# Substitutions in a minibinder against UPF0311 protein MSMEG_5035

An aspartate on a β-strand, offering both its charge and its backbone to a partner, marks the site studied here on UPF0311 protein MSMEG_5035 from Actinomycetota. Nothing is measured in a laboratory: all structures and outcomes are computed predictions.

Target sequence: MITTTLVGIDAVPAFEHLLDIRIAFTDVHIFNTPTGMRLTYVIDHGRCVGPRIAADVLPGGGDWVVFGSDRVARLDVRATLRTDDGALIHLTNTGRVQMDKQASDRLMAGELIGHEQMHARSSPLFETDDERYRWLNATHTVALHQLSLSEVQYRVFAVR

Starting 75-residue minibinder: MKTKEEVLKLIDELEERFEELVERDEDDGLATFELPIIAVMLFALSKLNGDESAKEKVMRLYRSVNREIEKRERR

Co-folded model of the target and the binder:
Amino acid sequence: MITTTLVGIDAVPAFEHLLDIRIAFTDVHIFNTPTGMRLTYVIDHGRCVGPRIAADVLPGGGDWVVFGSDRVARLDVRATLRTDDGALIHLTNTGRVQMDKQASDRLMAGELIGHEQMHARSSPLFETDDERYRWLNATHTVALHQLSLSEVQYRVFAVR
Amino acid sequence: MKTKEEVLKLIDELEERFEELVERDEDDGLATFELPIIAVMLFALSKLNGDESAKEKVMRLYRSVNREIEKRERR
């Protein structure tokens, strides 16, 4: 096997648990477009909790999903969070989700689909000018997903 | 935002279309194209936070649609 090494980068990134997000949807608009099937989810409510932050997901956000002919769902979440101590934080999350027929059937039978039962990854980003949370602005992340019929769940890890 | 009644109406419309496709029972490619679309729409509706009876109706129809897809793939 031939490998190519980038100069000066020999390490694998480290990860630290940042927070968990739970989102429930109240509506979806489904239609075809030239770029794929659009699934525009409307956020009903949500909660974001970690060691350094606790927040509600405010109304007005959504997930502008495009489902392609390759059967990959392309996530595009936009939302505003309000922390329990009053800060506002903008959330953007892009991701990719693949579920095979077995995972889809299990979900539709009411099972919780864990992160090992589907390929679902995303990269949440956060923006705020509140001094208590401005450290989020430079934080890059990866999330692992869990899914049930009642909510979508994300465990978010900061890249160290 | 869709009300419970609007969601139930959409489910009824999808069920009616499903039944129309089943009754055609023709191998002309129309059902092959539309049945997976109906399945995706039902899957998307199943993820809404809402009435349990509507969710059960979606799940039941989803299984029927998938059963028909599998039946036609064996032809």

In the starting model, the binder's N-terminal loop meets this aspartate, target D27. Binder helix 2 lies across the target's nonpolar V28, I30, M37 and F67, while helix 3 runs beside the target helix bearing K101, D105 and M108. Each variant is made from the best design so far and compared with it.

## K2V

K2V is predicted to be strongly deleterious. In the binder's N-terminal loop, K2 forms a salt bridge with target D27 and hydrogen bonds with D27 and the V28 backbone. With valine, the binder has no reliable placement, suggesting that lysine's charge and reach help locate it on the strand.

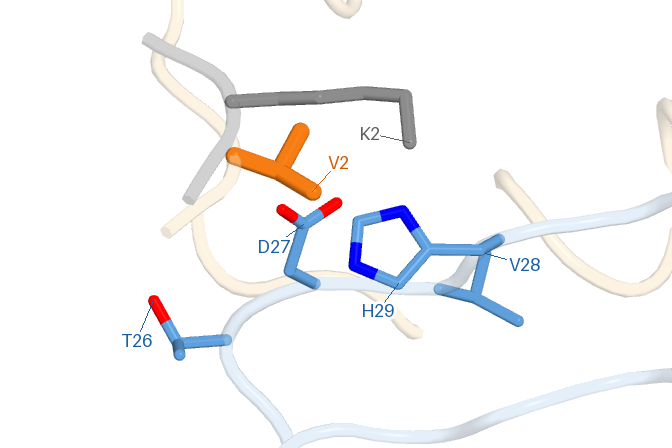
K2V overlaid on the earlier pose, with the old side chain in gray, the new in orange and target T26, D27, V28 and H29 in blue. Dashes in these pictures mark polar contacts in a single prediction; the text follows the consensus of the predictions, so the two can differ.

## N49K

N49K ranks worse. Binder N49, in the loop after helix 2, pairs backbone to backbone with target F25, touches A24 and hydrogen bonds to D44. A longer lysine may fit this loop less well, but the modelled complex is too uncertain to tell.

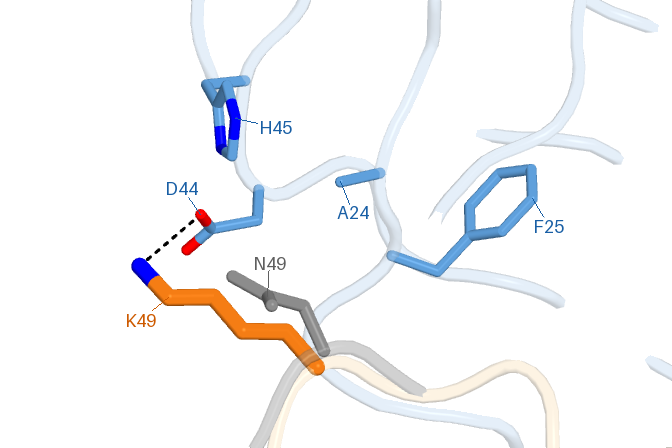
N49K beside target A24, F25, D44 and H45.

## A44R, L45A and N49A

Together, A44R, L45A and N49A are heavily disfavored by the calculation. On helix 2, A44 nestles against target V28, I30 and L39, and L45 grazes V28. Arginine could crowd this nonpolar patch, while alanine at 49 cannot hydrogen bond to target D44. No dependable pose emerges, and the effects cannot be separated.

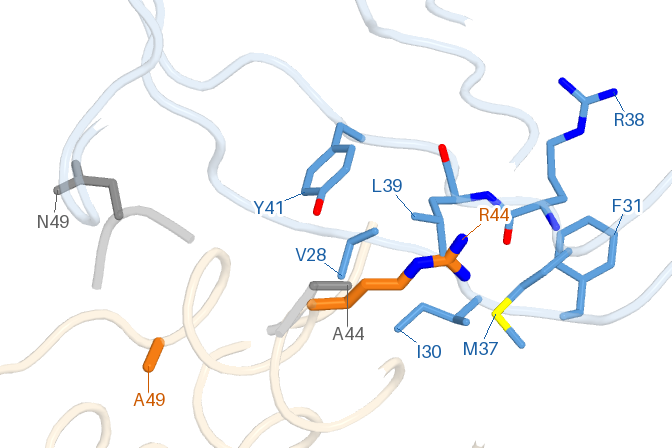
A44R and N49A overlaid on the earlier pose, with target residues including V28, I30, L39 and Y41.

## N66S

N66S ranks far better and is carried forward. On helix 3, asparagine only brushes target D105, whereas serine hydrogen bonds to K101 and D105. Binder Y62 also gains hydrogen bonds to target S104 and D105, although some contacts with target Y41 and A24 are lost elsewhere. The smaller side chain probably lets the helices settle together.

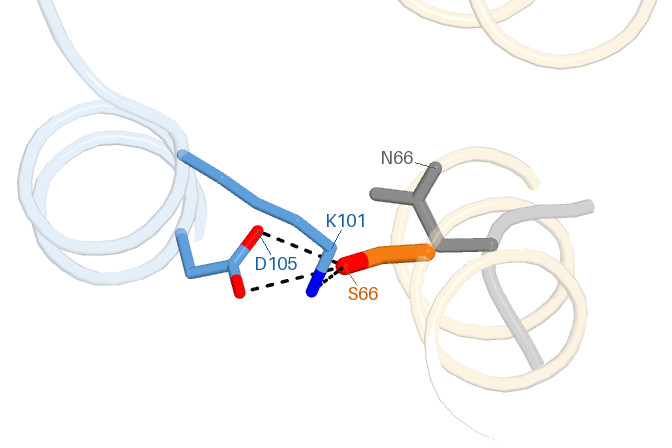
N66S with target K101 and D105.

## K55F, Y62M and S66Y

The variant with K55F, Y62M and S66Y underperforms badly in silico. These helix 3 positions supply hydrogen bonds: K55 to the target's L149 backbone, Y62 to S104 and D105, and S66 to K101 and D105. Removing polar groups and adding bulk at 66 plausibly disrupts this face, and the binder's position becomes uncertain.

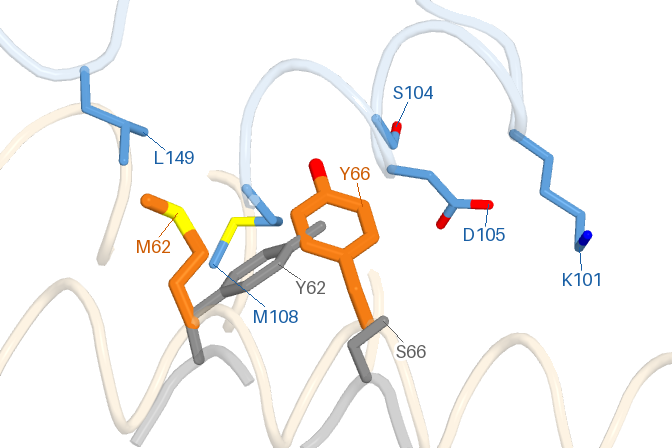
Y62M and S66Y near target K101, S104, D105, M108 and L149.

## K2F, L45M and Y62Q

With K2F, L45M and Y62Q, the design is predicted to bind much more weakly. Phenylalanine cannot keep the salt bridge to target D27, and glutamine lacks the ring that Y62 lays against the target helix. Binder L45 has only marginal contacts to lose. No clear pose results, and no single substitution can be blamed.

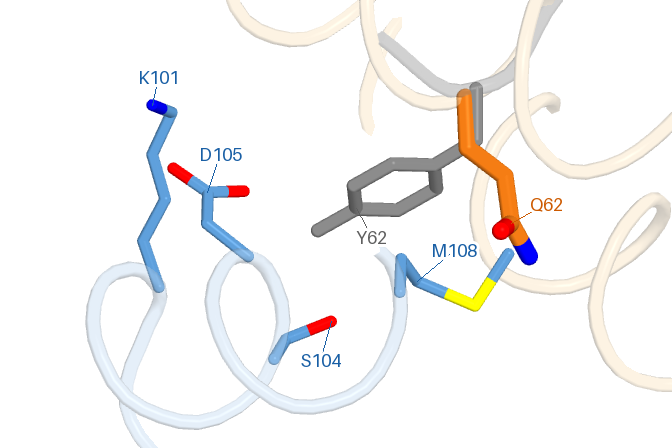
Y62Q overlaid on the earlier pose, near target K101, S104, D105 and M108.

## A44I

A44I is disfavored by the calculation. Alanine rests against target V28, but with isoleucine the binder adopts a different pose in which residue 44 has no stable partner. Although the patch is nonpolar, it seems to lack room for a branched side chain.

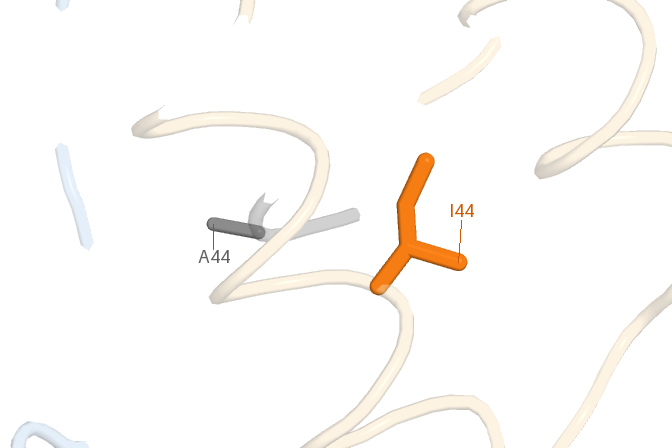
A44I with the old binder overlaid on the new pose and no target residue close enough to draw.

## F43W, L48V and S66K

Combining F43W, L48V and S66K ranks far worse. Binder F43 sits among target M99, S104, L107 and M108, and L48 covers F25, D27 and V28. Resizing both may spoil the fit, while lysine at 66 would bring positive charge toward target K101. Without a trustworthy pose, these remain conjectures.

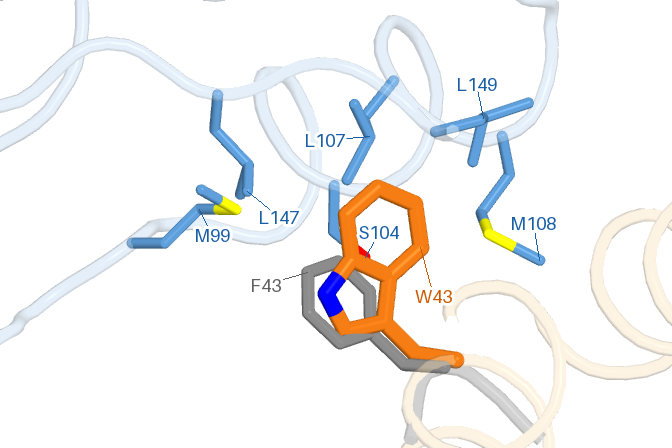
F43W overlaid on the earlier pose, among target residues including M99, S104, L107 and M108.

## F33Y, P36Y and L48I

F33Y, P36Y and L48I are jointly predicted to be beneficial, and all are kept. On helix 2, proline at 36 hardly reaches target R71, whereas tyrosine lies against both F67 and R71, good partners for an aromatic ring. Binder I48 adds target T26 to leucine's contacts, and residue 33 makes no lasting contact in either form.

Elsewhere, binder L45 gains target I30, while A44 loosens from target V28 and N49 loses its bond to target D44. Broader packing may explain the gain, but no substitution is isolated.

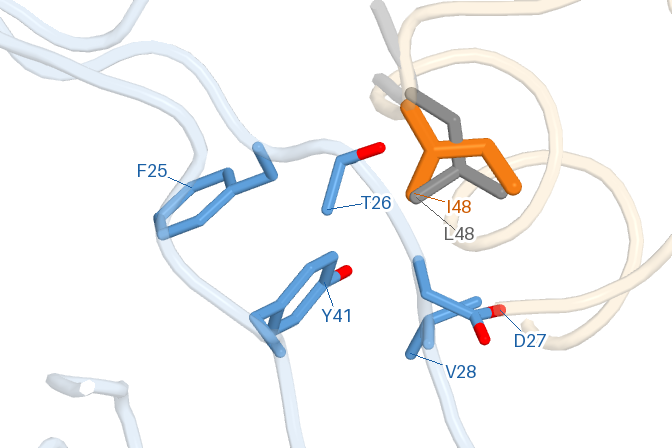
L48I against target F25, T26, D27, V28 and Y41.

## A44S, L45M and S66N

A44S, L45M and S66N together are predicted to be highly deleterious. Restoring asparagine removes the serine that bonds to target K101 and D105, undoing an earlier gain. A hydroxyl at 44 and a flexible methionine at 45 may also suit the patch around target I30 poorly. The complex is not reliably modelled.

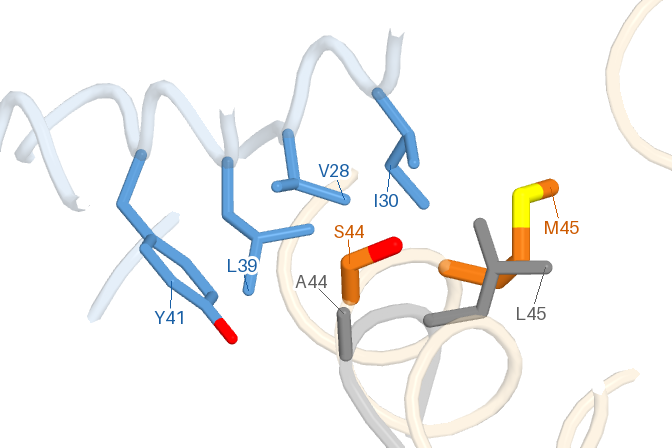
A44S and L45M overlaid on the earlier pose, beside target V28, I30, L39 and Y41.

## L42Y, L45K and E70D

The L42Y, L45K and E70D variant ranks much worse. Binder L42 skims target M108, L45 leans on I30, and E70 forms a salt bridge with K101. Lysine would put charge against a nonpolar surface, and the shorter aspartate might miss its partner, but no convincing pose is available to check either idea.

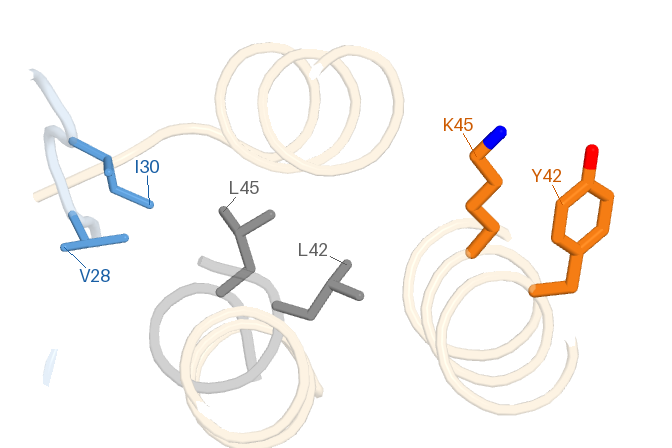
L42Y and L45K overlaid on the earlier pose, near target V28 and I30.

## K2A

K2A is strongly disfavored by the calculation. Alanine cannot pair with the charge of target D27, and the binder again loses its defined placement. Since alanine and valine behave alike, loss of the lysine is a likelier cause than valine's branching.

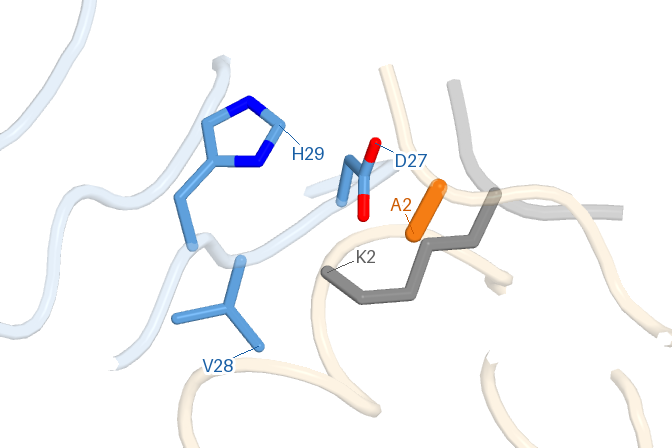
K2A overlaid on the earlier pose, with target D27, V28 and H29.

## K2L, Y36I and F43H

K2L, Y36I and F43H give a variant predicted to bind far more weakly. Binder L2 keeps a backbone hydrogen bond to target D27 but loses the salt bridge and the bond to V28. Binder H43 retains target L107 and M108 while giving up M99 and S104, and I36 still reaches target F67 and R71. The losses at 2 and 43 are the more plausible causes.

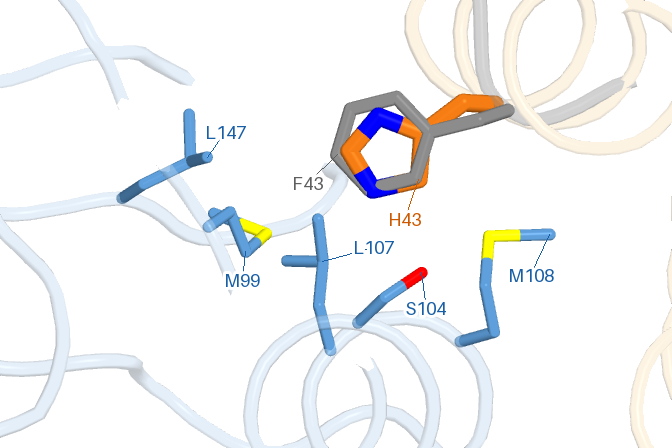
F43H with target M99, S104, L107, M108 and L147.

## A44E

A44E underperforms by a wide margin in silico. Alanine lightly touches target V28, I30, L39 and Y41, whereas glutamate ends up near the like charge of target D27 in a shifted pose. Binder K2 loses hydrogen bonds to D27 and V28. Both bulk and repulsion may contribute.

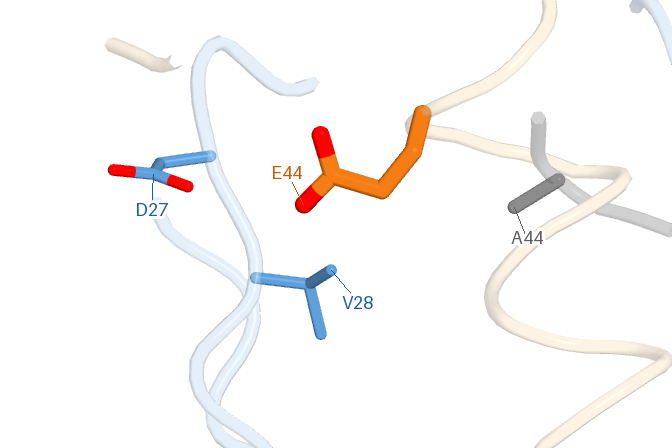
A44E near target D27 and V28, with the old binder overlaid on the new pose.

## A44G

A44G ranks far worse. Glycine makes no persistent contact, the pose shifts, and binder M1 leaves target T26 and D27 while Y36 leaves target F67. Smallness alone appears insufficient: alanine's methyl group may both fill a shallow space and stabilize helix 2.

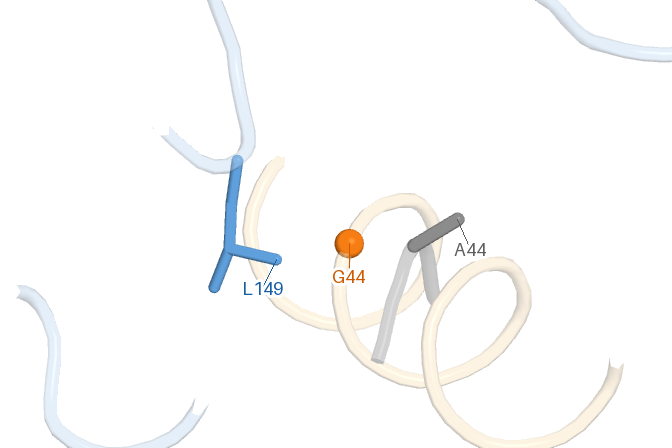
A44G near target L149, with the old binder overlaid on the new pose.

## M1H, F43R and K55W

M1H, F43R and K55W are together predicted to be neutral and are not retained. Binder R43 keeps phenylalanine's partners and adds a hydrogen bond to target S104, its long aliphatic stem perhaps standing in for the ring. Binder W55 packs against target L149 in place of lysine's hydrogen bond, and H1 holds target T26 and D27 more loosely than methionine. Gains and losses may cancel.

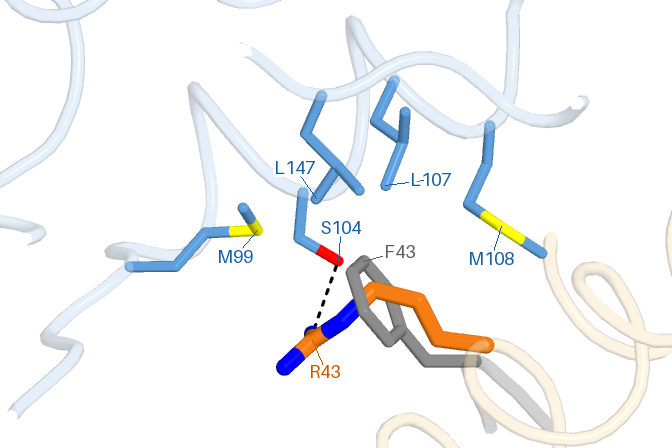
F43R among target M99, S104, L107, M108 and L147.

## Y33F, Y36F and M41F

With Y33F, Y36F and M41F, the design underperforms in silico. Binder F36 still meets target F67 and R71, F41 still meets target I30, and residue 33 remains without a steady partner. The N-terminus loses some packing against target D27, but the contacts do not clearly explain the decline.

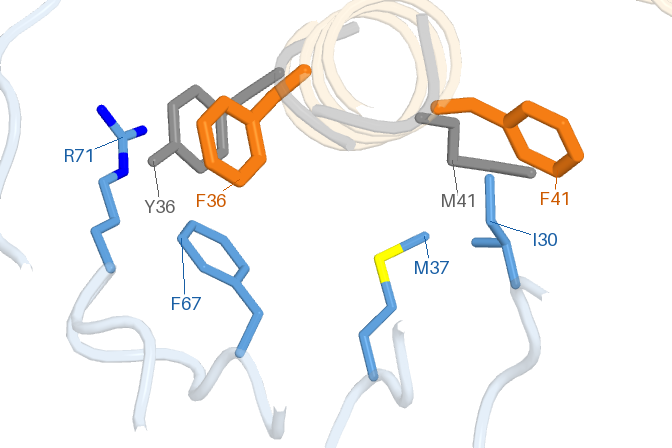
Y36F and M41F with target I30, M37, F67 and R71.

## K2L, Y36H and M41R

The combination of K2L, Y36H and M41R is sharply disfavored by the calculation. Leucine touches target D27 without a salt bridge, histidine loses target F67 and scarcely reaches R71, and arginine brings charge alongside nonpolar target I30. Any of these could contribute, and the result agrees with the other replacements of binder K2.

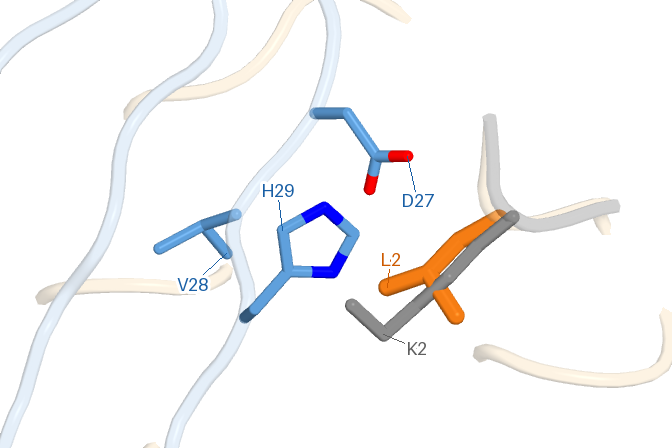
K2L beside target D27, V28 and H29.

## M1P, I37V and K47M

M1P, I37V and K47M yield a variant predicted to bind more tightly, and all are carried forward. At the end of helix 2, K47 contacts only target Y41, whereas methionine also reaches L147 and L149, a nonpolar cluster that plausibly prefers an uncharged chain. Binder V37 keeps target M37, and P1 keeps target D27 but loses T26. Binder M41, A44 and I48 also gain packing, so the credit belongs to the combination.

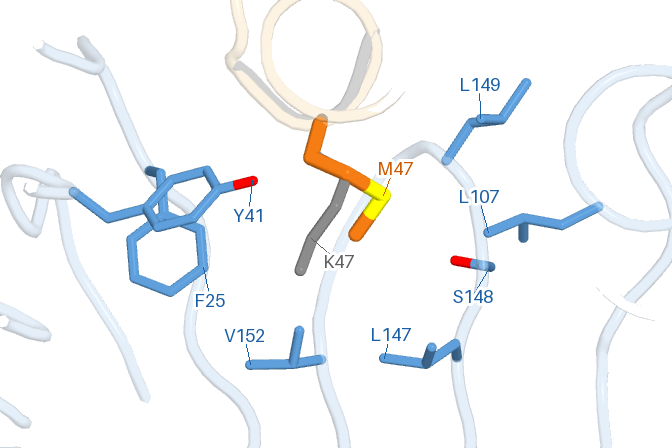
K47M among target residues including F25, Y41, L147, L149 and V152.

## The final design

The best design overall carries M1P, F33Y, P36Y, I37V, K47M, L48I and N66S. It ranks far better than the start, and its interface is predicted with confidence.

Final sequence: PKTKEEVLKLIDELEERFEELVERDEDDGLATYELYVIAVMLFALSMINGDESAKEKVMRLYRSVSREIEKRERR

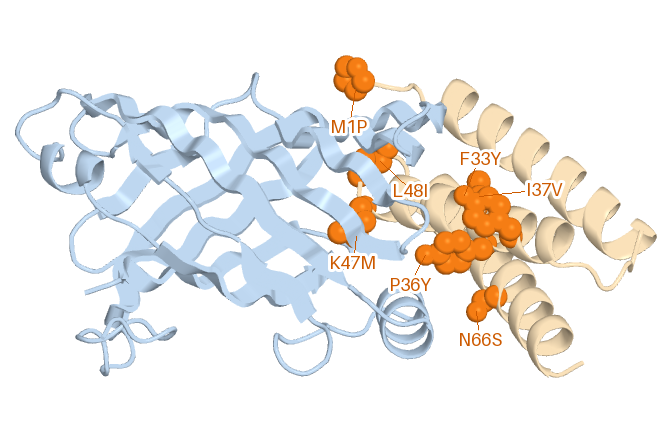
The final complex, with the target pale blue, the binder pale orange and side chains that differ from the start as orange spheres.

## What the target wants from a binder

The predictions favor a nonpolar helix flanked by polar anchors. Single substitutions give the firmest guidance: lysine at binder position 2 to pair with target D27, alanine at 44 facing target I30 and L39, and serine at 66 to hydrogen bond with target K101 and D105. At 49, asparagine is preferred to lysine.

Evidence from combined substitutions is less direct. It supports tyrosine at 36 against target F67 and R71, methionine at 47 against Y41, L147 and L149, and aliphatic side chains at 41, 45 and 48 along the target strand from F25 to I30. It also favors keeping binder Y62 and E70 opposite the target helix. Position 43 appears to need a side chain spanning target M99 and M108, as phenylalanine and arginine both do.

The calculations argue against uncharged replacements at 2, against glycine, branching or charge at 44, and against side chains larger than serine at 66. Positive charge facing target I30 is probably also best avoided.